The target is a 2'-5' RNA ligase from Microbacteriaceae: MVHSVDLTFDDELDAAVRARWRALSDLGLPSLSTHQGASNRPHITLLAGETLDLHGRPVFEPFSVRLGAPLTFPRRSGAVLALGVVPTLELLALHRRVAAVVEGGFDHTRPGAWTPHVTLSRRIVAEQTGAALEALASLGPLPDGEVLGLRFWNGDTRTVTELLAP

The starting binder is a nanobody, numbered sequentially along its chain: QWQLVESGGGLVQAGGSLRLSCTASGFTVSLYFNGWYRQTAGNEREWVAFISPRGLTIYADSVKGRFTISRDNAKNTVYLQMNSLKPEDTAVYYCAAIRLSHNRVNGYWGQGTPVTVSS

Here is the predicted structure of the unmutated complex.
Amino acid sequence: MVHSVDLTFDDELDAAVRARWRALSDLGLPSLSTHQGASNRPHITLLAGETLDLHGRPVFEPFSVRLGAPLTFPRRSGAVLALGVVPTLELLALHRRVAAVVEGGFDHTRPGAWTPHVTLSRRIVAEQTGAALEALASLGPLPDGEVLGLRFWNGDTRTVTELLAP
Amino acid sequence: QWQLVESGGGLVQAGGSLRLSCTASGFTVSLYFNGWYRQTAGNEREWVAFISPRGLTIYADSVKGRFTISRDNAKNTVYLQMNSLKPEDTAVYYCAAIRLSHNRVNGYWGQGTPVTVSS
Repeated sequence: MVHSVDLTFDDELDAAVRARWRALSDLGLPSLSTHQGASNRPHITLLAGETLDLHGRPVFEPFSVRLGAPLTFPRRSGAVLALGVVPTLELLALHRRVAAVVEGGFDHTRPGAWTPHVTLSRRIVAEQTGAALEALASLGPLPDGEVLGLRFWNGDTRTVTELLAP
Repeated sequence: QWQLVESGGGLVQAGGSLRLSCTASGFTVSLYFNGWYRQTAGNEREWVAFISPRGLTIYADSVKGRFTISRDNAKNTVYLQMNSLKPEDTAVYYCAAIRLSHNRVNGYWGQGTPVTVSS
């Protein structure tokens, strides 16, 4: 199963992403809002892999984040629909620091190959994409926000471990 | 103040057709995403079709090729033309108007119009 190290947001930005999830779902479009569980929340994946070995506690302080233009990542059937994340120096530096204490992970999640994003739908097909983009445009821009959380997702046990002290 | 009223439901034999209407009052329907949903007893509400403010249409796989959603802006009304009806299309049909604005999703629903398709 896939494991990941993820960033999570303040409540306002979290709610704004969930509004996109809800809008897609309400329109009959594929959406992450259909996934159950308290661990299902908007996030940026820093690293993902079938094996991820965390060998230390990453240094992390909250920082400002901005979500931007929608992106698609092609898949065998359809595409992932996501919001791009502005790759600020702070975000890229954090990504490198986390990667330095994590062994493993897919090549496309490691420094130099990483496209930061927040997933909205795991499988959108071409005929759905125009309607999805129209819905995102109608909702308007997301507010600027802060990254407040860092977590480890264990895909085998389906559990979240928060990596920040309160 | 804001209302959606469905009409056009009823009893029809398999293979037949019905046209459902959803008329809005209190707001301009063309500014919203307009959809049709259906529900059978004991089941969750199922999305059927929608039409966007720009006129883009999309359908659930179960109705594609048989149902057509359309909108008449002058009458402030959304239609669902249902052709080649099957007994499994039997449900209460609801229209919805979904407003997307300022990071908010607000849905307005009609009270439903029952459709029964006999074999």

All structures and effects of mutations here are computed rather than measured.

## Mutant 1: Position 101

Ser101Ala removes a hydroxyl from a residue in the binder's CDR3 loop that only grazes target Ser138 and Leu139. The mutation renders the binder stickier in the prediction, and this mutant becomes the reference, the design on which further mutations are made and judged. Ala101 grazes the same pair, but binder Phe33 now reaches target Ser138, perhaps because the loop settles differently.

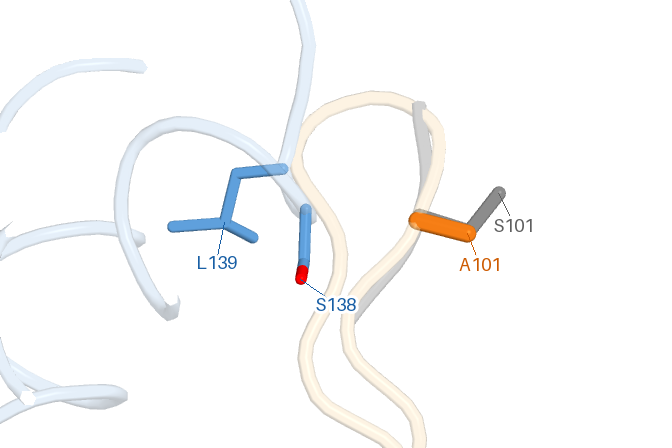
Ser101Ala, with the old side chain gray, the new one orange, and target Ser138 and Leu139 blue. These views use one predicted model apiece and draw its polar contacts as dashes; the text goes by what most predictions agree on, which may be fewer bonds.

## Mutant 2: Positions 33, 100 and 104

Phe33Trp in CDR1 comes with Leu100Asp and Arg104Tyr in CDR3. Phe33 rests on target Leu27, Glu134, Ala135 and Ser138, and Leu100 on target Ala23, Ala135, Ser138 and Leu139, the last of which Arg104 brushes. This variant loses much of its predicted affinity. It has no reliable placement on the target, possibly because a largely nonpolar patch resists extra bulk or charge.

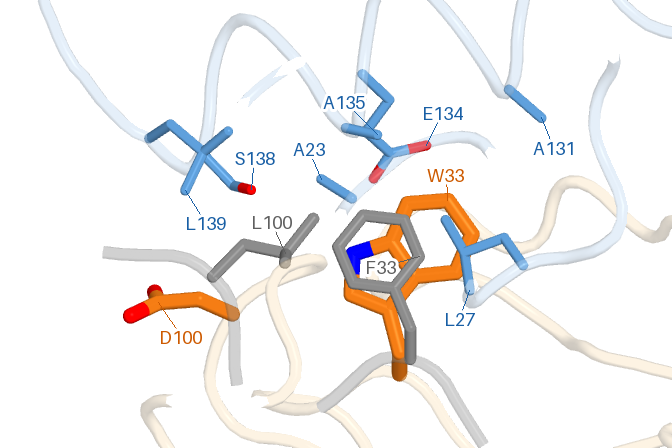
Phe33Trp and Leu100Asp near target Ala23, Leu27, Ala135 and Leu139.

## Mutant 3: Positions 33, 100 and 101

Phe33Lys and Leu100Val alter the same two packing residues, while Ala101Phe enlarges a peripheral one. The predicted verdict is a large loss. The binding geometry is again uncertain, so the cost of burying lysine is only one candidate explanation.

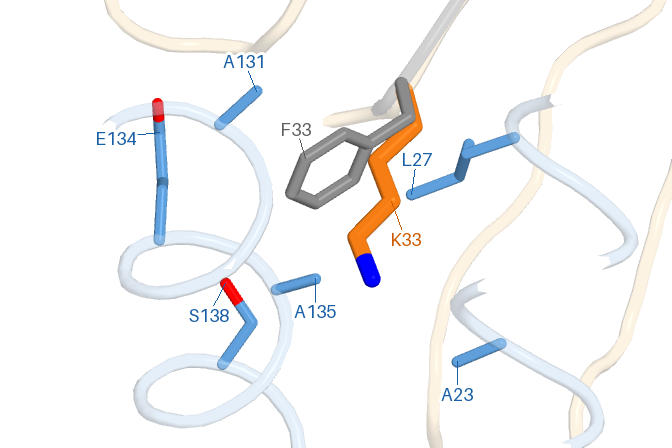
Phe33Lys, overlaid on the reference pose, near target Leu27, Glu134 and Ala135.

## Mutant 4: Positions 50, 52, 54 and 105

Phe50His, Ser52Val and Arg54Tyr in CDR2 join Val105Ser in CDR3. Phe50 covers target Leu27, Leu29 and Ala131, Ser52 and the Arg54 backbone hydrogen-bond to target Glu134, and Val105 meets target Arg22 and Ala23. As a result of these mutations, predicted affinity is lost.

His50 and Ser105 form hydrogen bonds to the target's Leu27 backbone and Asp26, respectively, and Tyr54 preserves the old contacts. The new bonds apparently cannot repay the reduced packing and the bond that Val52 gives up.

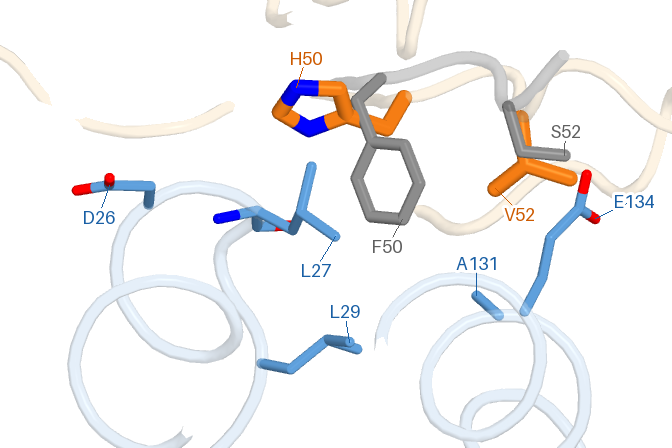
Phe50His and Ser52Val near target Leu27, Leu29, Ala131 and Glu134.

## Mutant 5: Positions 54, 101 and 105

Arg54Tyr, Ala101Glu and Val105Ile change residues beside target Glu134, Ser138 and Ala23, respectively. They render the modelled binder far less sticky. All three positions keep their contacts, although binder Phe33 leaves target Ser138 and binder Leu56 leaves target Ala131. These small shifts do not explain so large a drop.

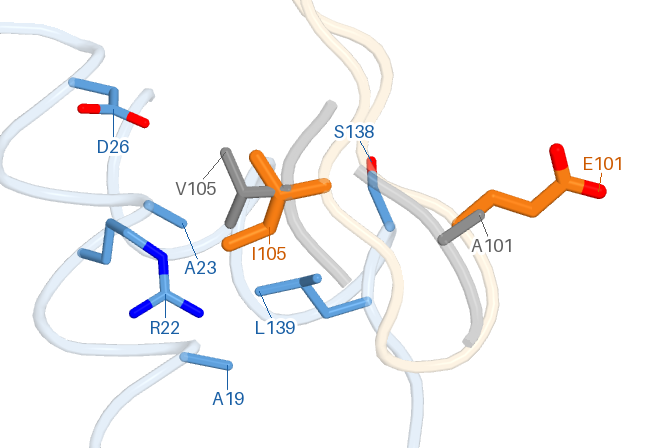
Val105Ile and Ala101Glu near target Arg22, Ala23, Ser138 and Leu139.

## Mutant 6: Positions 33, 52 and 103

Phe33Ile and Ser52Asn alter two partners of target Glu134. Asn103Leu replaces a CDR3 residue that hydrogen-bonds to target Arg20 and the backbones of Leu139 and Pro141. The variant loses predicted affinity heavily. No dependable complex emerges, but removing both an aromatic ring and a polar anchor is plausibly costly.

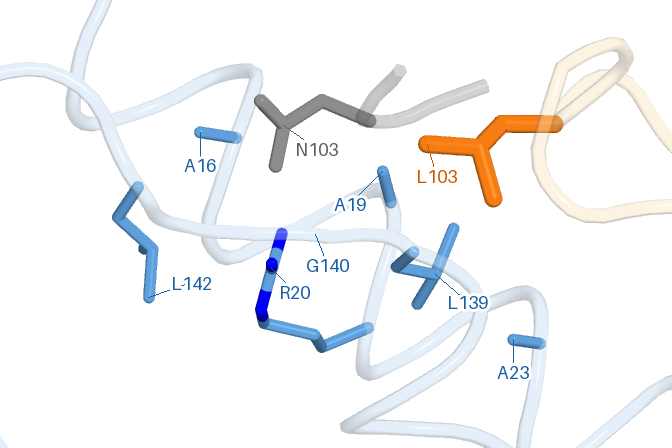
Asn103Leu, overlaid on the reference pose, near target Ala16, Arg20 and Leu139.

## Mutant 7: Positions 33, 100 and 104 again

Phe33Gln and Leu100Tyr replace the pair lying against target Ala135, and Arg104His changes a faint contact with target Leu139. The computed verdict is a large loss. The binder's position is unresolved, and a likely cause is again disturbed nonpolar packing.

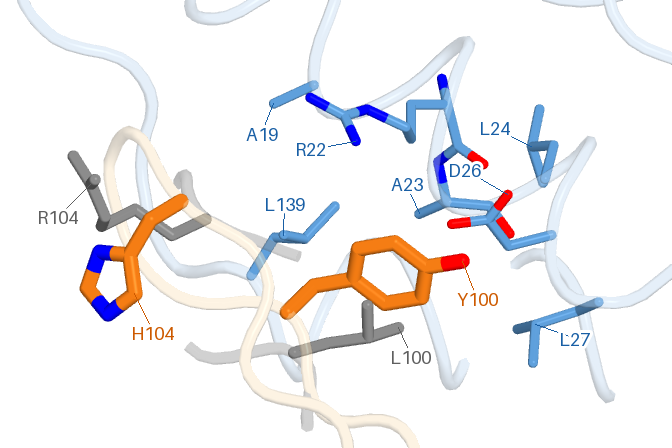
Leu100Tyr and Arg104His, overlaid on the reference pose, near target Ala23, Leu27 and Leu139.

## Mutant 8: Position 53

Pro53Asn replaces a CDR2 proline that scarcely reaches target Glu134. As a result, predicted affinity falls. Asn53 makes the same marginal contact, so the interface offers no explanation. Proline's restricted backbone may help hold the loop in shape.

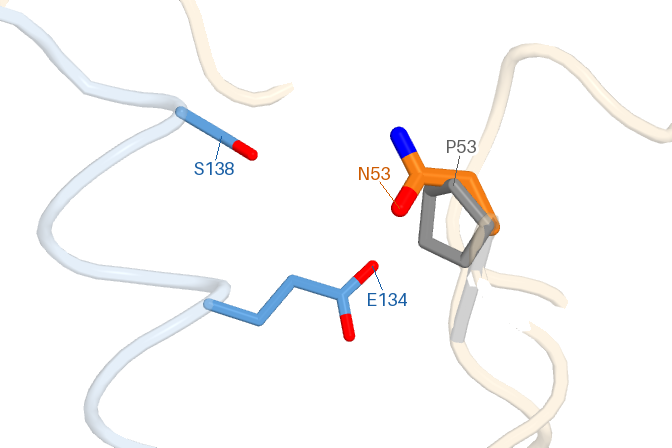
Pro53Asn near target Glu134 and Ser138.

## Mutant 9: Positions 52, 102 and 107

Ser52Thr adds a methyl group to a hydrogen-bond partner of target Glu134. In CDR3, His102Asn changes a residue bonded backbone to backbone with target Leu139, and Gly107Lys adds a side chain where there is no steady contact. Together they make the binder stickier in the prediction, and all three enter the reference.

Thr52 keeps its bond while packing against target Ala131 and Glu134, Asn102 keeps the backbone bond, and Lys107 forms a salt bridge with target Asp26. Binder Asn103 also reaches target Ala16. Adding contacts while preserving these bonds probably helps, though no single mutation can take the credit.

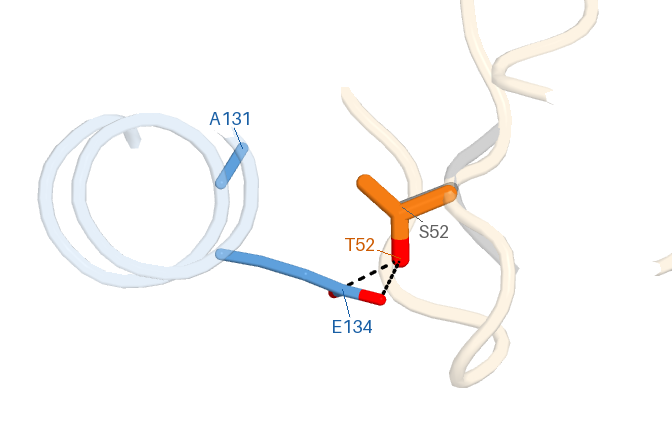
Ser52Thr near target Ala131 and Glu134.

## Mutant 10: Positions 56, 57, 58 and 107

Leu56Ile, Thr57Ile and Ile58Asn in CDR2 accompany Lys107Ile. Leu56 touches target Gly130, Thr57 has no steady partner, Ile58 touches target Ala131, and Lys107 pairs with target Asp26. This variant gains predicted affinity and becomes the reference.

Ile56 spans target Gly130 and Ala131, Asn58 hydrogen-bonds to the target's Glu127 backbone, and Ile57 remains unengaged. Ile107 still leans on target Asp26. A closer CDR2 fit may be responsible, and the salt bridge appears dispensable in this combination.

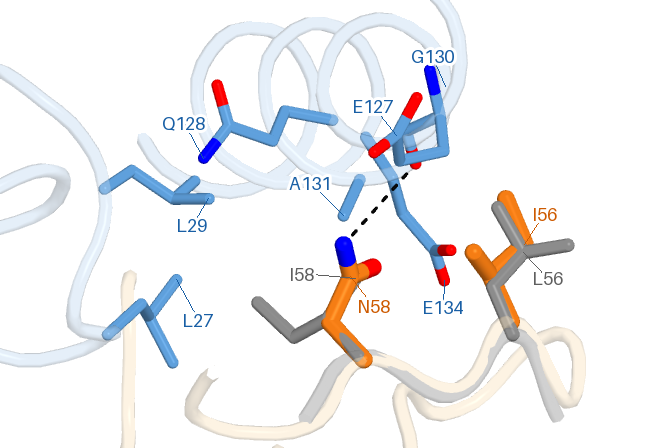
Ile58Asn and Leu56Ile near target Glu127, Gly130 and Ala131.

## Mutant 11: Positions 50, 54 and 100

Phe50Leu, Arg54Gln and Leu100Met change residues resting on target Leu27, Glu134 and Leu139, respectively. The predicted verdict is roughly neutral, so the reference stays. Leu50 retains only target Leu27, Met100 trades target Ser138 for Leu27, and Gln54 keeps the backbone bond. The swaps are probably tolerated because positions 50 and 100 remain hydrophobic.

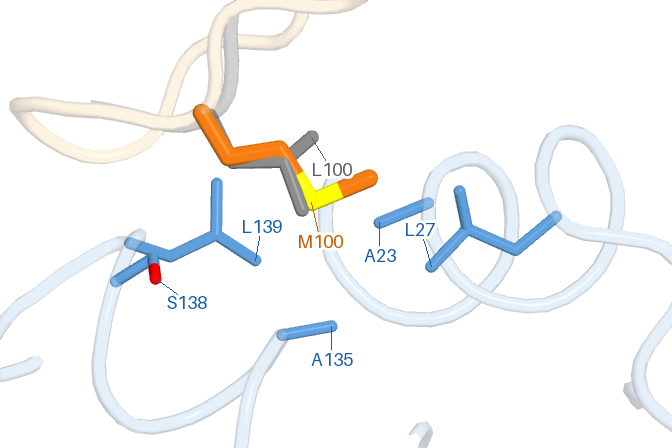
Leu100Met near target Ala23, Leu27, Ala135 and Leu139.

## Mutant 12: Position 103

Asn103Tyr puts a ring in place of the small residue that touches target Ala16 and bonds to target Arg20, Leu139 and Pro141. As a result, much predicted affinity is lost. Tyr103 reaches target Pro143 but keeps only the backbone bond to Leu139. Binder Phe33, Leu100 and Val105 also shed contacts, suggesting that Asn103 helps seat the wider interface.

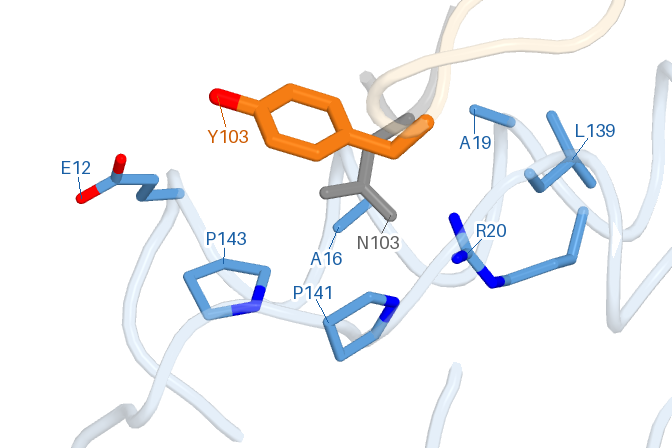
Asn103Tyr near target Arg20, Leu139, Pro141 and Pro143.

## Mutant 13: Positions 50, 58 and 103

Phe50Glu changes the ring over target Leu27, Leu29 and Ala131, Asn58Gly removes a partner of target Glu127, and Asn103Gln lengthens the amide beside target Arg20. They leave the modelled binder far less sticky.

Gln103 retains the hydrogen bonds, but Glu50 touches only target Leu27, Gly58 disengages, and binder Asn102 loses its backbone bond. Placing a charge against nonpolar residues is one likely cost among several.

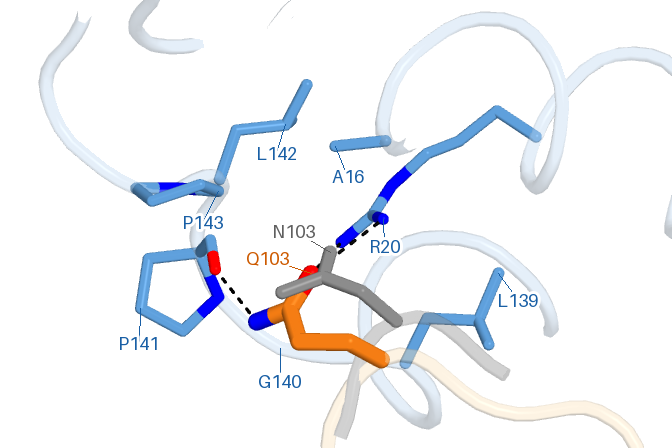
Asn103Gln near target Arg20, Leu139 and Pro141.

## Mutant 14: Position 103 again

Asn103Val sets a compact nonpolar residue where asparagine bonds to target Arg20, Leu139 and Pro141. The variant loses a great deal of predicted affinity. Val103 touches target Ala16 but makes none of those bonds. Since valine and tyrosine both fare badly, lost hydrogen bonding seems a better explanation than size.

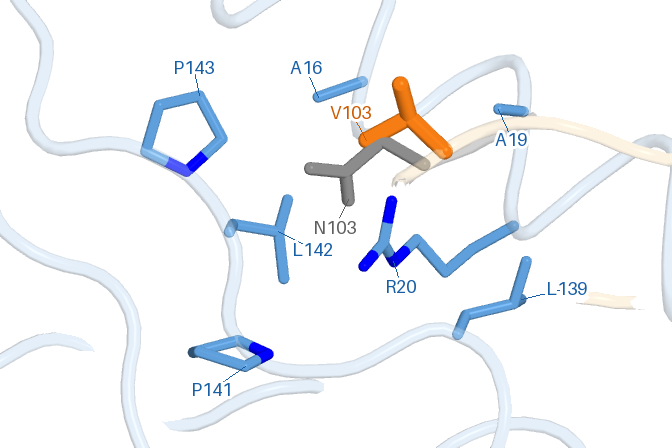
Asn103Val near target Ala16, Arg20, Leu139 and Pro141.

## Mutant 15: Positions 56, 100 and 104

Ile56Leu reverts the residue over target Gly130 and Ala131, Leu100Gly deletes the side chain between target Ala23 and Leu139, and Arg104Met alters one that skims target Ala19 and Leu139. The predicted verdict is a large loss.

Gly100 hardly meets the target, Leu56 loses target Ala131, and binder Asn58 loses its hydrogen bond. The gap at position 100 is a plausible cause, though it is not tested alone.

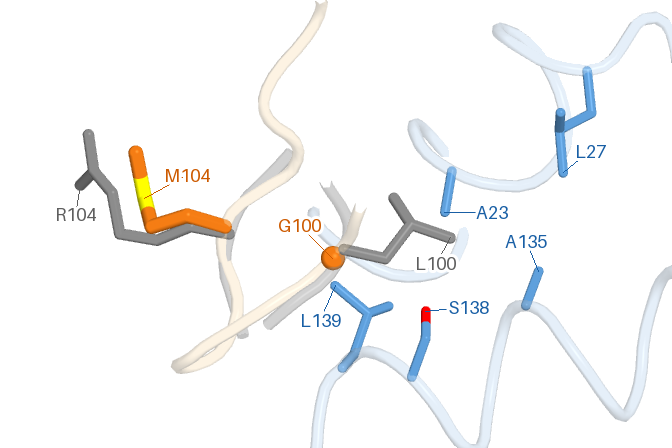
Leu100Gly and Arg104Met near target Ala23, Ala135, Ser138 and Leu139.

## Mutant 16: Position 52

Thr52Tyr enlarges the residue that sits against target Ala131 and hydrogen-bonds to Glu134. As a result, predicted affinity drops sharply. Tyr52 reaches target Leu27 but loses the bond, while binder Trp47 loses target Leu27 and binder Phe50 loses target Leu29 and Ala131. The ring probably crowds out its neighbours.

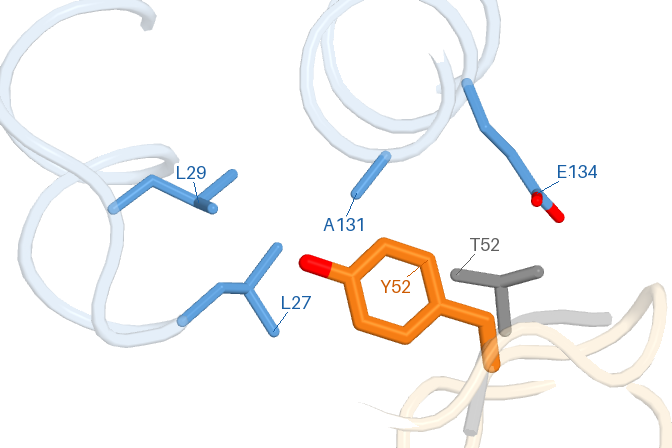
Thr52Tyr near target Leu27, Leu29, Ala131 and Glu134.

## What the predictions favor

The best design is mutant 10, which also carries the mutations of mutants 1 and 9, except that Ile107 replaces Lys107. It is predicted to bind far better than the start: QWQLVESGGGLVQAGGSLRLSCTASGFTVSLYFNGWYRQTAGNEREWVAFITPRGIINYADSVKGRFTISRDNAKNTVYLQMNSLKPEDTAVYYCAAIRLANNRVNIYWGQGTPVTVSS

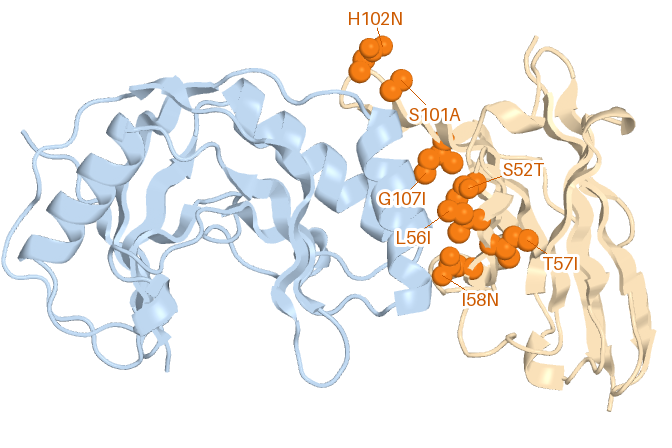
The final complex, with the target pale blue, the binder pale orange and side chains that differ from the start as orange spheres.

The predictions favor hydrophobic side chains at binder positions 33, 50 and 100, covering the target patch around Ala23, Leu27, Ala131, Ala135 and Leu139. Phenylalanine is the safest choice at 33, although its replacements all come with other mutations. Position 50 accepts phenylalanine or leucine, and position 100 leucine or methionine.

Around this core, they favor Asn103 for its bonds to target Arg20 and the nearby backbone, and a small hydroxyl residue at 52 facing target Glu134. Ala101 helps on its own, whereas Thr52, Ile56 and Asn58 are supported only as parts of combinations. Binder positions 54 and 102 bond through their backbones and seem more permissive. Framework residues Tyr37, Trp47 and Lys64 also contact the target but are untested.

The predictions argue against charged or polar residues in the hydrophobic core, glycine at 100, a bulky ring at 52, asparagine in place of Pro53, and any exchange that sacrifices the hydrogen bonds of Asn103.